User: The target is a DUF982 domain-containing protein from Phyllobacteriaceae: MTAKAFSRPIFVKDEDQTIREIACITDALEFLTKWPENRRGPIHNTAVRACQAAREGRLTVDGARNAFAGFARSVRIREAGPVSVEPWMITPKRGRMPI

The starting antibody Fv, numbered sequentially along each chain, is: VH: QVQLPESGPRLVKPSETLSLTCSVSGESISSGNTYWTWIRQHPGKGLEWIGNIYTSGSTNYSPSLKTRLTISIDTSKNQFYLRLNSATAADTAVYYCARSYYFDDDDPIDIIGMDVWGQGTTVTVSS VL: DIVMTQSPLSLPVTPGEPASISCRSSQSLLNIQGLDLLDWYLQKPGQSPQLLIYLAKLRDSGVPDRFSGSGSGTYFTLKISRVEAEDVGVYYCMQSIQSPYTFGQGTKVEIK

Co-folded model of the target and the binder:
């Protein structure tokens, strides 16, 4: 059984504010299957169809990844990944010193 | 169910402006990740893309019609419009409006699937 | 402009038999993310066009599974595994990778 791994993972925020890593077709389909039925639209359905097609070898894995990424952005759950801190955000300044 | 009835004058005189309205019912024209398209079909011929418009007002036009063509949107009326100036007999066709979806990610993809079409309206350009 | 060429332009079919329509584009329809921006539409007699297949391979809602799309890049195929009487009409491919979006000439499918 082939893992069908994405070239890069996609990070999403779950309803409980947990960040999920979606790294392969299986991860994407598990997430999409749990999405509430009353909030499934054409973008959700396209991501499912694309992931299923890729699992069957009819579509590229990165094509399915892109469809899932589009779904995640369209429902506003896509995250940049683990927390990214810019150097200026962690360097204290006199006027913004918390202590 | 989403419906896209087209309306407007069915007879247009040469040199006048062809004006059509597509009324969107069953969803907001401002729905995320949608854009709105005009297609036409000349008598006995195939389909020709005219242009499309996003909710933002941004447009794409067929180069062959670009100098005469305006597509606009009115979100408060849930409608979008076709204006084709200086009409000629060559503009006689059935005109369709249609809905498409696109993915909005960091690498924009135009996912073109005109999954809902209007019933079509015939416009004749004649003296 | 991307030229879309369909073959055949006329396709008489017998109900129950398979049918195949090809579509060739003058440029690749594969986007950088690996999706082909190619649609298939059916216009039944006296009706508006309806979407069958998008992204070259995905069936729209309500489209029977006897319809399938395949191909990538510049050559695409629509197949009907078992033609039914309701499948008559004109089939169009359309590309949306580059403006102006362009259709093939159409393939008229008729029962014969």
């Amino acid at each position: 059984m082939t893992a069908k791994a994405f070239s890069r993972p996609i990070f999403v925020k779950d309803e409980d504010q947990t960040i999920r890593e979606i790294a392969c077709i299986t991860d994407a389909l598990e997430f999409l299957t749990k999405w509430p039925e009353n909030r499934r639209g054409p973008i959700h359905n396209t991501a499912v169809r694309a992931c299923q097609a890729a699992r069957e070898g009819r579509l590229t894995v990165d094509g399915a990844r892109n469809a899932f990424a589009g779904f995640a952005r369209s429902v506003r759950i896509r995250e940049a990944g683990p927390v990214s801190v810019e150097p200026w955000m962690i360097t204290p300044k006199r006027g913004r010193m918390p202590i | 169910q989403v419906q896209l009835p087209e309306s407007g004058p069915r007879l247009v005189k040469p040199s006048e402006t062809l004006s059509l309205t597509c009324s969107v019912s069953g969803e907001s024209i401002s729905s995320g990740n949608t854009y709105w398209t005009w297609i036409r079909q000349h008598p006995g011929k195939g389909l020709e893309w005219i242009g499309n418009i996003y909710t933002s007002g941004s447009t794409n036009y067929s180069p062959s019609l670009k100098t005469r063509l305006t597509i606009s949107i009115d979100t408060s009326k849930n409608q979008f419009y076709l204006r084709l100036n200086s009409a000629t007999a060559a503009d006689t066709a059935v005109y369709y409006c249609a809905r498409s979806y696109y993915f909005d990610d960091d690498d924009p993809i135009d996912i073109i699937g005109m999954d809902v079409w209007g019933q079509g309206t015939t416009v004749t350009v004649s003296s | 402009d991307i030229v879309m060429t369909q073959s055949p332009l006329s396709l008489p079919v017998t109900p129950g038999e398979p049918a195949s329509i090809s579509c060739r584009s003058s440029q690749s329809l594969l986007n950088i993310q690996g999706l082909d921006l190619l649609d298939w539409y059916l216009q039944k007699p006296g009706q508006s066009p309806q979407l069958l297949i998008y992204l070259a391979k995905l069936r729209d809602s309500g489209v029977p599974d006897r319809f399938s799309g395949s191909g990538s890049g510049t050559y695409f195929t629509l197949k009907i595994s078992r033609v039914e009487a309701e499948d008559v009409g004109v089939y169009y491919c359309m590309q949306s990778i580059q403006s102006p979006y362009t259709f093939g000439q159409g393939t008229k499918v008729e029962i014969k």

Expert: All structures and binding effects here are computed estimates, untested by experiment.

User: H:Pro108, in the heavy chain's CDR-H3, has no steady target contact. Is H:proline 108 to glycine bad news for predicted binding?

Expert: No, it's good news, and this variant becomes the parent, the best design so far. Glycine makes no steady contact either, so the gain may come from a freer loop backbone.

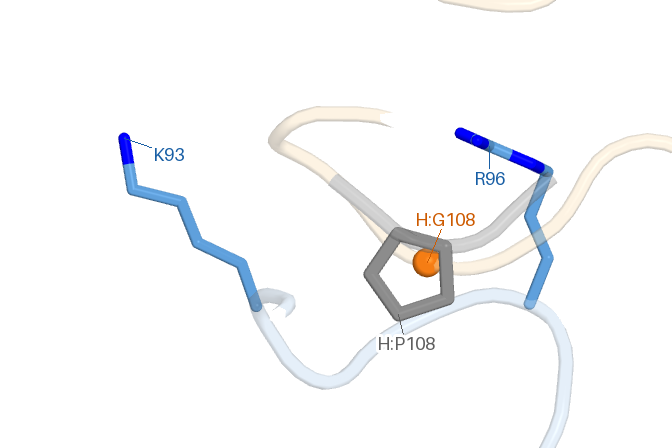
H:proline 108 to glycine near target Lys93 and Arg96, with the old side chain gray, the new residue orange and the target blue. Each close-up shows one of several predicted models, with close polar atoms joined by dashes; some don't hold up in repeat predictions, and the text doesn't count them.

User: H:Asp104 hydrogen-bonds to target Arg73 through backbone, H:Asp105 rests on Asn66, H:Gly108 has no steady partner, and light-chain L:Tyr54 hydrogen-bonds to Thr46 and Arg49. Would you expect H:aspartate 104 to leucine, H:aspartate 105 to serine, H:glycine 108 to serine and L:tyrosine 54 to phenylalanine to loosen the hold?

Expert: Yes, the predicted hold loosens greatly, and no reliable binding geometry emerges. Losing negative charge near Arg73 or the tyrosine hydroxyl could be responsible, but neither is isolated.

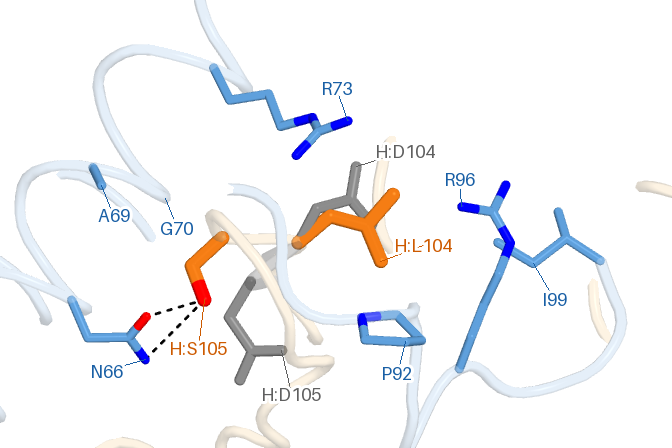
H:aspartate 104 to leucine and H:aspartate 105 to serine, with target Asn66, Arg73 and Arg96.

User: L:Lys57 lies against target Arg58 and hydrogen-bonds to its backbone. What would you anticipate from L:lysine 57 to serine?

Expert: A predicted decline. A backbone hydrogen bond survives, but serine seems too short to reproduce lysine's side-chain bond and packing.

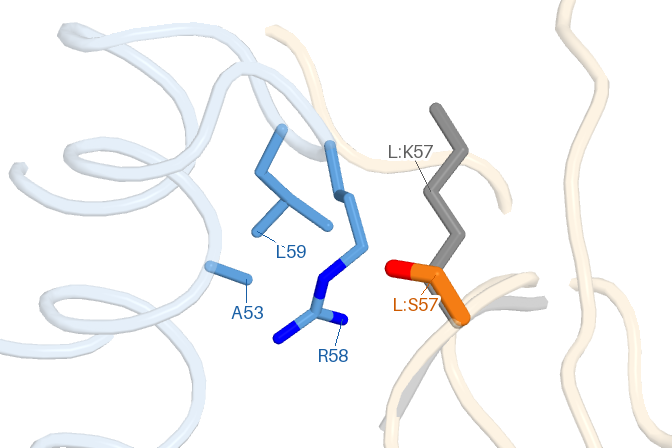
L:lysine 57 to serine, with target Ala53, Arg58 and Leu59.

User: H:Asp105 still rests on Asn66, and H:Gly108 lacks a partner. Do H:aspartate 105 to glutamine and H:glycine 108 to tyrosine do anything to binding?

Expert: Yes, they weaken it in the model. Glutamine only grazes Asn66 and Arg73, and tyrosine finds no steady contact. Nearby contacts rearrange, with H:Ile112 leaving Ile43, which suggests a disturbed loop.

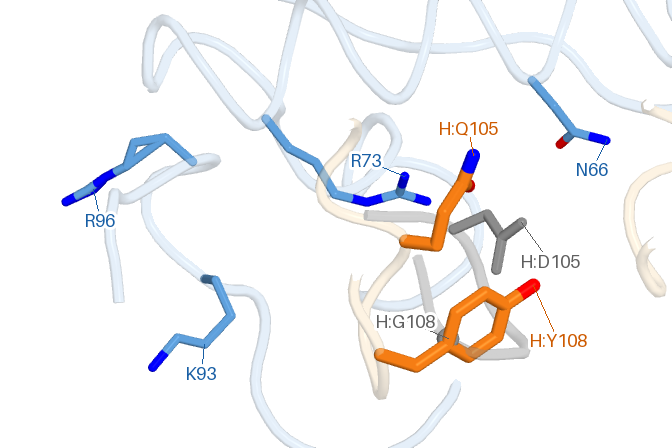
H:aspartate 105 to glutamine and H:glycine 108 to tyrosine, with target Asn66, Arg73 and Arg96.

User: H:Ile112 sits on target Ile43 and Thr46, and L:Leu35 on Leu59, Gly63 and Asn66. Rate H:isoleucine 112 to phenylalanine with L:leucine 35 to phenylalanine: helps, hurts, or neutral?

Expert: It hurts predicted binding badly. H:Phe112 hardly reaches the old partners, L:Phe35 settles on Asn66 and Ala67, and the binder shifts. One or both rings probably fit these close-packed sites poorly.

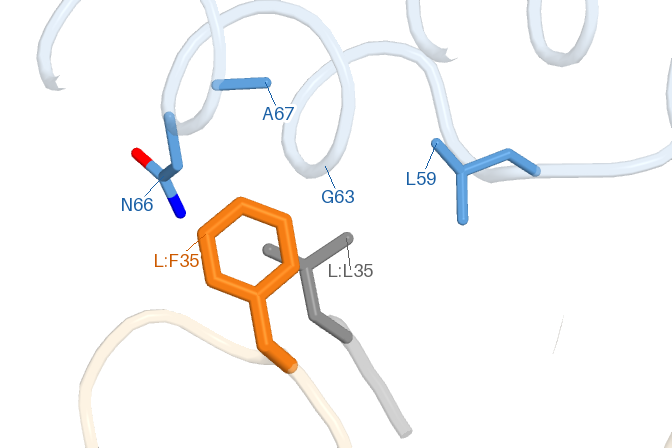
L:leucine 35 to phenylalanine, with target Leu59, Gly63, Asn66 and Ala67.

User: H:Asp107 has no lasting contact. Classify binding after H:aspartate 107 to tyrosine as increased, decreased, or unchanged.

Expert: About unchanged in the prediction, so the parent stays. Tyrosine lies against target Met89 and hydrogen-bonds to its backbone, while H:Phe103 leaves Asn66. New contacts need not bring a net gain.

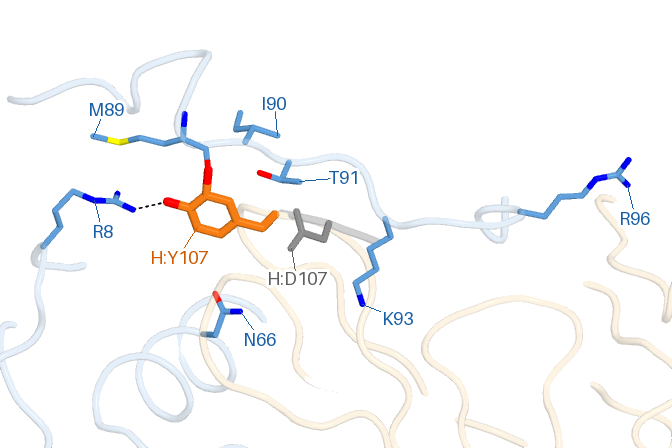
H:aspartate 107 to tyrosine, with target Met89, Ile90 and Thr91.

User: L:Gln33 touches target Asn66 and shares a backbone-to-backbone hydrogen bond with Gly63. Is L:glutamine 33 to arginine bad news?

Expert: Yes, the predicted binding is weaker. Arginine keeps touching Asn66, but the backbone bond moves there from Gly63, and H:Phe103, H:Asp110 and L:Leu35 all lose Asn66. The long, charged side chain may crowd this spot.

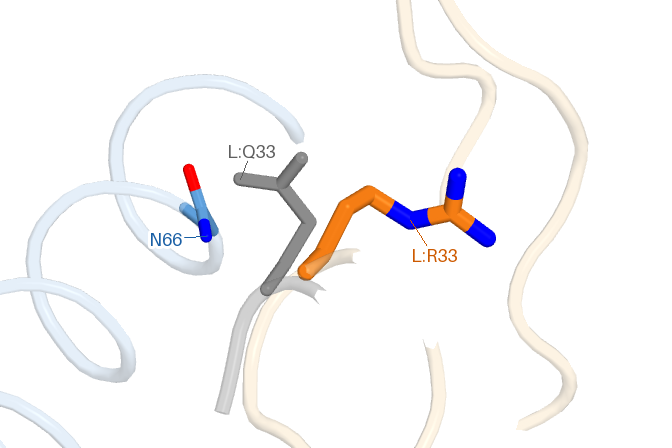
L:glutamine 33 to arginine, with target Asn66.

User: Neither H:Ser56, in CDR-H2, nor H:Ile111 steadily touches the target. Would you expect H:serine 56 to asparagine with H:isoleucine 111 to proline to loosen the hold?

Expert: No, the modelled hold tightens, making this the new parent. Asparagine reaches target Met97. Proline has no steady contact but may stiffen CDR-H3 in a useful shape. Either could account for the gain.

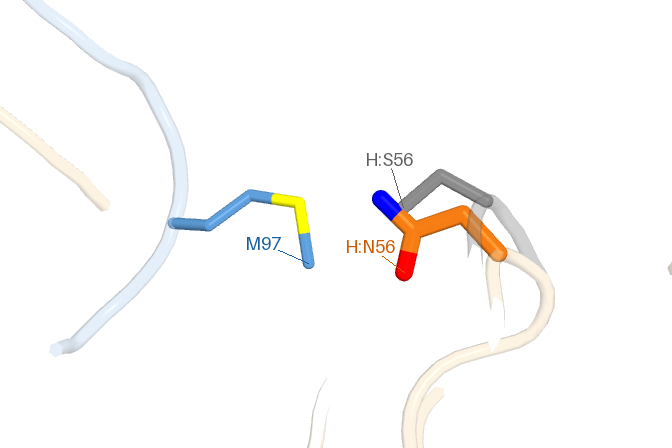
H:serine 56 to asparagine, with target Met97.

User: H:Tyr101 covers target Pro42 and Ile43, and H:Asp106 forms a salt bridge with Arg73. L:Arg59, through backbone, and L:Ser61 hydrogen-bond to Arg49. What would you anticipate from H:tyrosine 101 to phenylalanine, H:aspartate 106 to alanine, L:arginine 59 to proline and L:serine 61 to proline?

Expert: A steep predicted decline, with no dependable placement of the binder. Alanine cannot form the salt bridge, and the prolines could distort the stretch holding Arg49, though their shares are unknown.

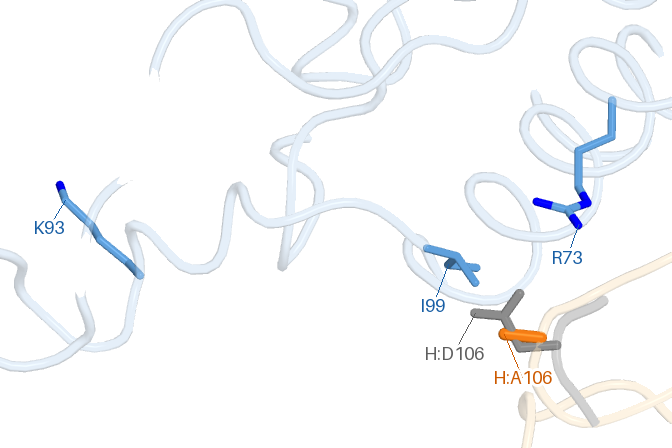
H:aspartate 106 to alanine, with target Arg73, Lys93 and Ile99.

User: In this parent, H:Asp105 only brushes Asn66 and Arg73, and H:Gly108 brushes Arg96. Do H:aspartate 105 to serine and H:glycine 108 to histidine affect binding at all?

Expert: Yes, they are predicted to weaken it. Serine grazes Arg73, histidine grazes Gly95, and the binder moves, taking H:Asn33 off Ila43's position on the target helix. The result again fits a preference for glycine at H:108, without proving it.

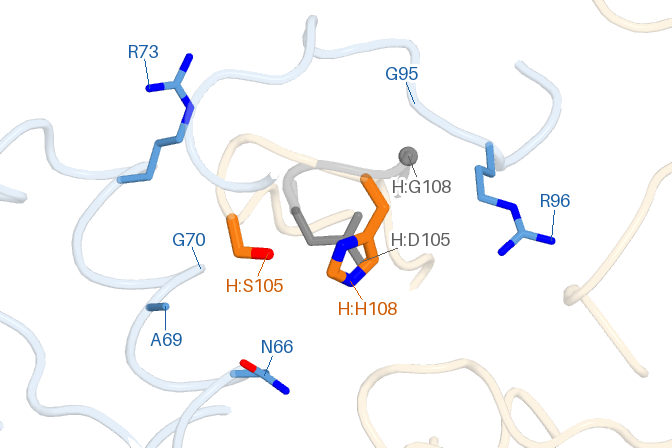
H:aspartate 105 to serine and H:glycine 108 to histidine, with target Asn66, Arg73, Gly95 and Arg96.

User: H:Tyr54 rests on Met97, H:Tyr101 covers Pro42 and Ile43, H:Asp106 pairs with Arg73, and H:Asp115 skims Pro42. Rate H:tyrosine 54 to phenylalanine, H:tyrosine 101 to isoleucine, H:aspartate 106 to proline and H:aspartate 115 to glutamate together.

Expert: They hurt greatly in the model. H:Phe54 loses Met97, H:Ile101 keeps only Pro42, and H:Pro106 touches Arg73 without a charge to pair with it. H:Glu115 packs against Pro42, apparently too little compensation.

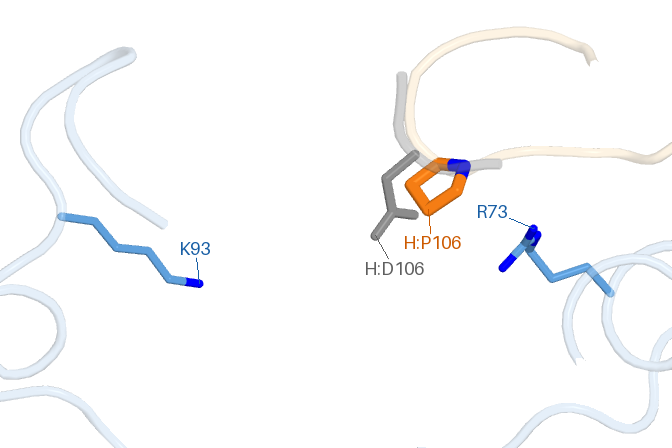
H:aspartate 106 to proline, with target Arg73 and Lys93.

User: H:Asn33 and H:Tyr101 lie against Ile43, H:Tyr102 skims it, and H:Asp106 pairs with Arg73. Classify binding after H:asparagine 33 to threonine, H:tyrosine 101 to leucine, H:tyrosine 102 to tryptophan and H:aspartate 106 to glycine.

Expert: Sharply decreased in the prediction, which gives no trustworthy complex. The missing salt bridge is again a suspect, but so is the altered packing around Ile43.

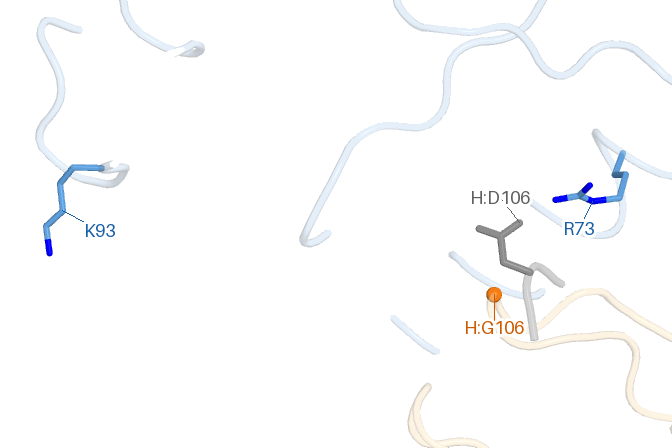
H:aspartate 106 to glycine, with target Arg73 and Lys93.

User: H:Asn33 contacts Ile43, and H:Ile109 contacts Arg96. Is H:asparagine 33 to serine with H:isoleucine 109 to valine bad news?

Expert: Yes, modelled binding falls. Serine only brushes Ile43 and Ser74, and valine loses Arg96. Both shorter side chains seem to give up useful packing.

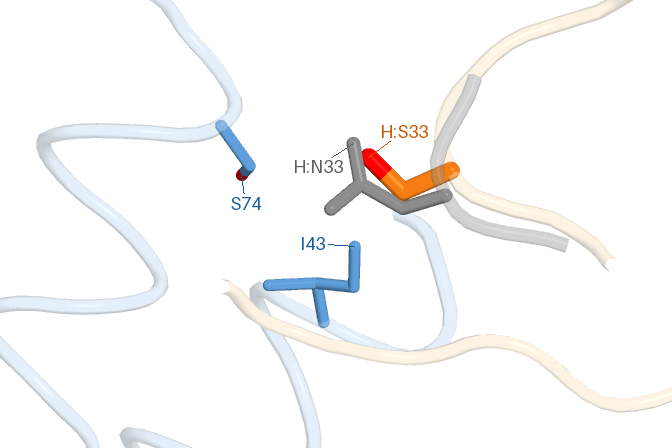
H:asparagine 33 to serine, with target Ile43 and Ser74.

User: L:Tyr101, in CDR-L3, has no steady partner. Would you expect L:tyrosine 101 to phenylalanine to loosen the hold?

Expert: No, the predicted hold is about the same, and the parent stays. Phenylalanine also makes no steady contact, so the hydroxyl appears dispensable.

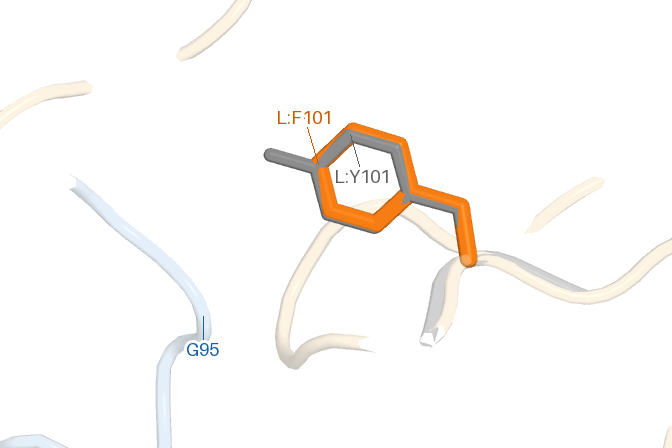
L:tyrosine 101 to phenylalanine, with target Gly95.

User: L:Leu58 nestles against target Arg49 and Ala50. What would you anticipate from L:leucine 58 to phenylalanine?

Expert: A large predicted decline, with no convincing docked arrangement. The ring is probably too bulky for leucine's place against the helix.

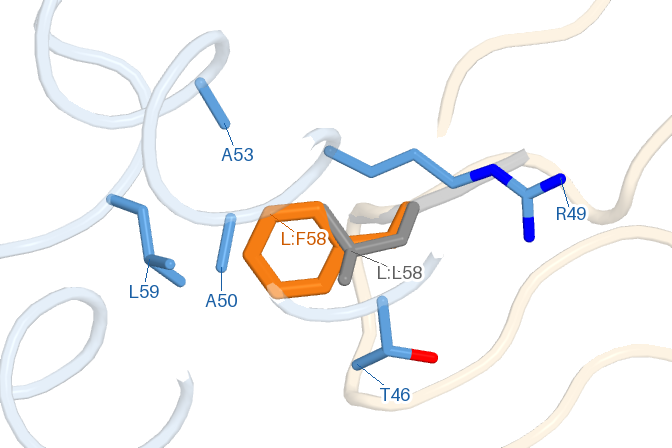
L:leucine 58 to phenylalanine, overlaid on the parent's complex, with target Thr46, Arg49, Ala50 and Ala53.

User: L:Ser61 hydrogen-bonds to Arg49. Does L:serine 61 to tyrosine do anything to binding?

Expert: Yes, it weakens computed binding greatly. Tyrosine makes no steady contact, and L:Tyr54 also loses its bond to Arg49. Serine's short reach likely helps position that arginine for both.

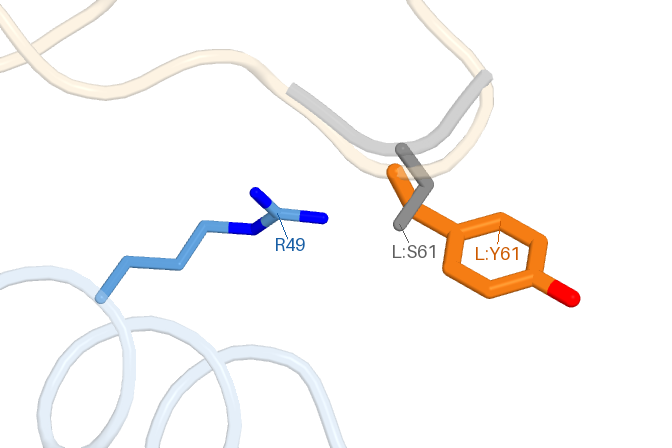
L:serine 61 to tyrosine, with target Arg49.

User: H:Phe103 covers Asn66, Ala67 and Gly70, H:Asp105 brushes Asn66 and Arg73, H:Ile112 sits on Ile43 and Thr46, and L:Gln33 touches Asn66. Rate H:phenylalanine 103 to leucine, H:aspartate 105 to threonine, H:isoleucine 112 to leucine and L:glutamine 33 to asparagine together.

Expert: They help predicted binding, and this variant becomes the parent. H:Leu103 keeps Ala67 and Gly70, and H:Leu112 keeps Thr46. H:Thr105 gains a backbone hydrogen bond with Arg96, and L:Asn33 gains one with Asn66, while H:Asp110 loses its bond to Asn66. Compact side chains may fit this surface better, but no single substitution can take the credit.

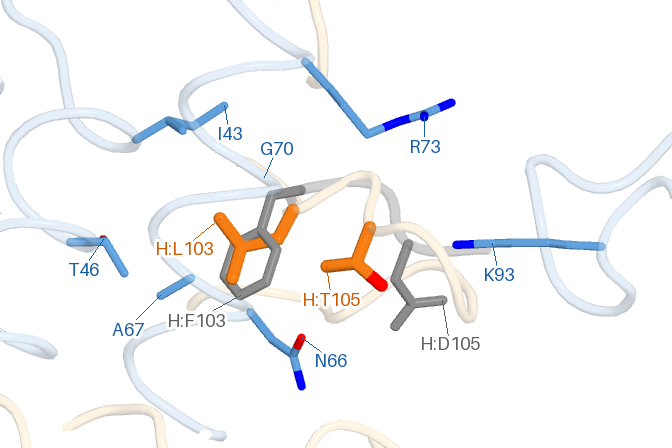
H:phenylalanine 103 to leucine and H:aspartate 105 to threonine, with target Asn66, Ala67, Gly70 and Arg73.

User: H:Thr105 bonds to Arg96, H:Asp115 skims Pro42, L:Gly34 skims Thr60 and Gly63, and L:Leu35 sits on Leu59 and Gly63. Classify binding after H:threonine 105 to methionine, H:aspartate 115 to tryptophan, L:glycine 34 to asparagine and L:leucine 35 to histidine.

Expert: Essentially unchanged in the model, so the parent stays. Methionine trades Arg96 for Asn66, tryptophan covers Pro42, and asparagine makes only glancing contacts. Histidine leaves Leu59, hydrogen-bonds to the Gly63 backbone and reaches Asn66 and Ala67, while H:Tyr101 loses Ile43. Gains and losses appear to cancel.

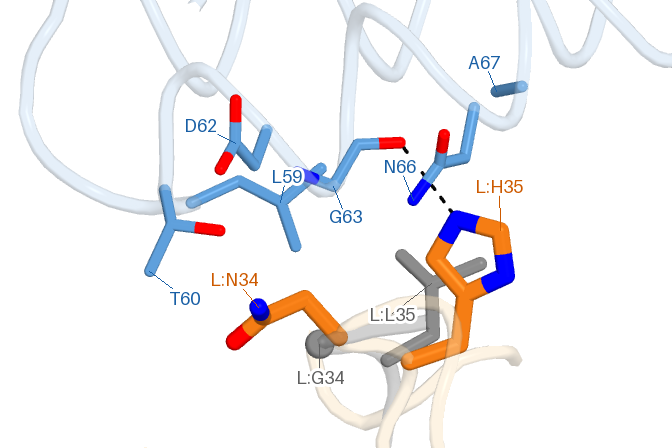
L:leucine 35 to histidine and L:glycine 34 to asparagine, with target Leu59, Thr60, Gly63 and Asn66.

User: Which design comes out best overall?

Expert: The current parent, carrying H:Asn56, H:Leu103, H:Thr105, H:Gly108, H:Pro111, H:Leu112 and L:Asn33. Its interface is confidently modelled, and it is predicted to bind far better than the start.

Its sequence is: VH: QVQLPESGPRLVKPSETLSLTCSVSGESISSGNTYWTWIRQHPGKGLEWIGNIYTNGSTNYSPSLKTRLTISIDTSKNQFYLRLNSATAADTAVYYCARSYYLDTDDGIDPLGMDVWGQGTTVTVSS VL: DIVMTQSPLSLPVTPGEPASISCRSSQSLLNINGLDLLDWYLQKPGQSPQLLIYLAKLRDSGVPDRFSGSGSGTYFTLKISRVEAEDVGVYYCMQSIQSPYTFGQGTKVEIK

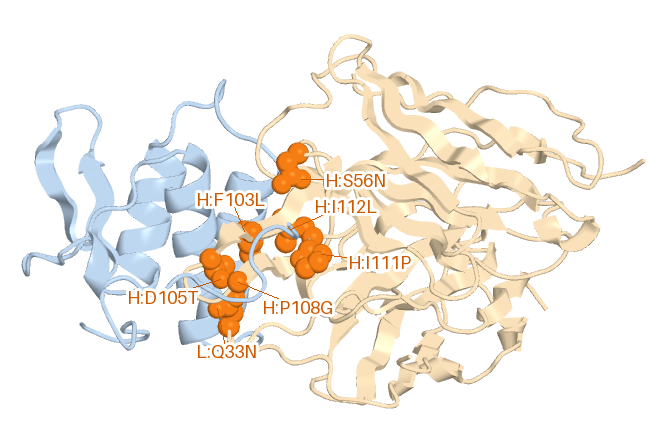
The whole final complex, with the target pale blue, the binder pale orange and the side chains that differ from the start as orange spheres.

User: What does this target want from a binder?

Expert: Around target Thr46, Arg49 and Ala50, the predictions favor hydroxyls at L:Tyr54 and L:Ser61, a backbone hydrogen bond involving L:Arg59, and leucine at L:58. Target Arg58 suits the long reach of L:Lys57.

Along the helix from Gly63 to Gly70, they favor modest side chains such as L:Asn33, L:Leu35 and H:Leu103. H:Asn33, H:Tyr101 and H:Leu112 cover the Pro42, Ile43 and Thr46 patch. The target's arginines suit an acidic, flexible CDR-H3: H:Asp106 pairs with Arg73 and Arg78, H:Asp104 pairs with Arg96, and H:Gly108 may let the loop settle.

The clearest things to avoid are aromatic bulk at L:58 or L:61, serine at L:57 and arginine at L:33. Replacing H:Tyr101 and H:Asp106 also looks risky, though they only ever change together and alongside other substitutions.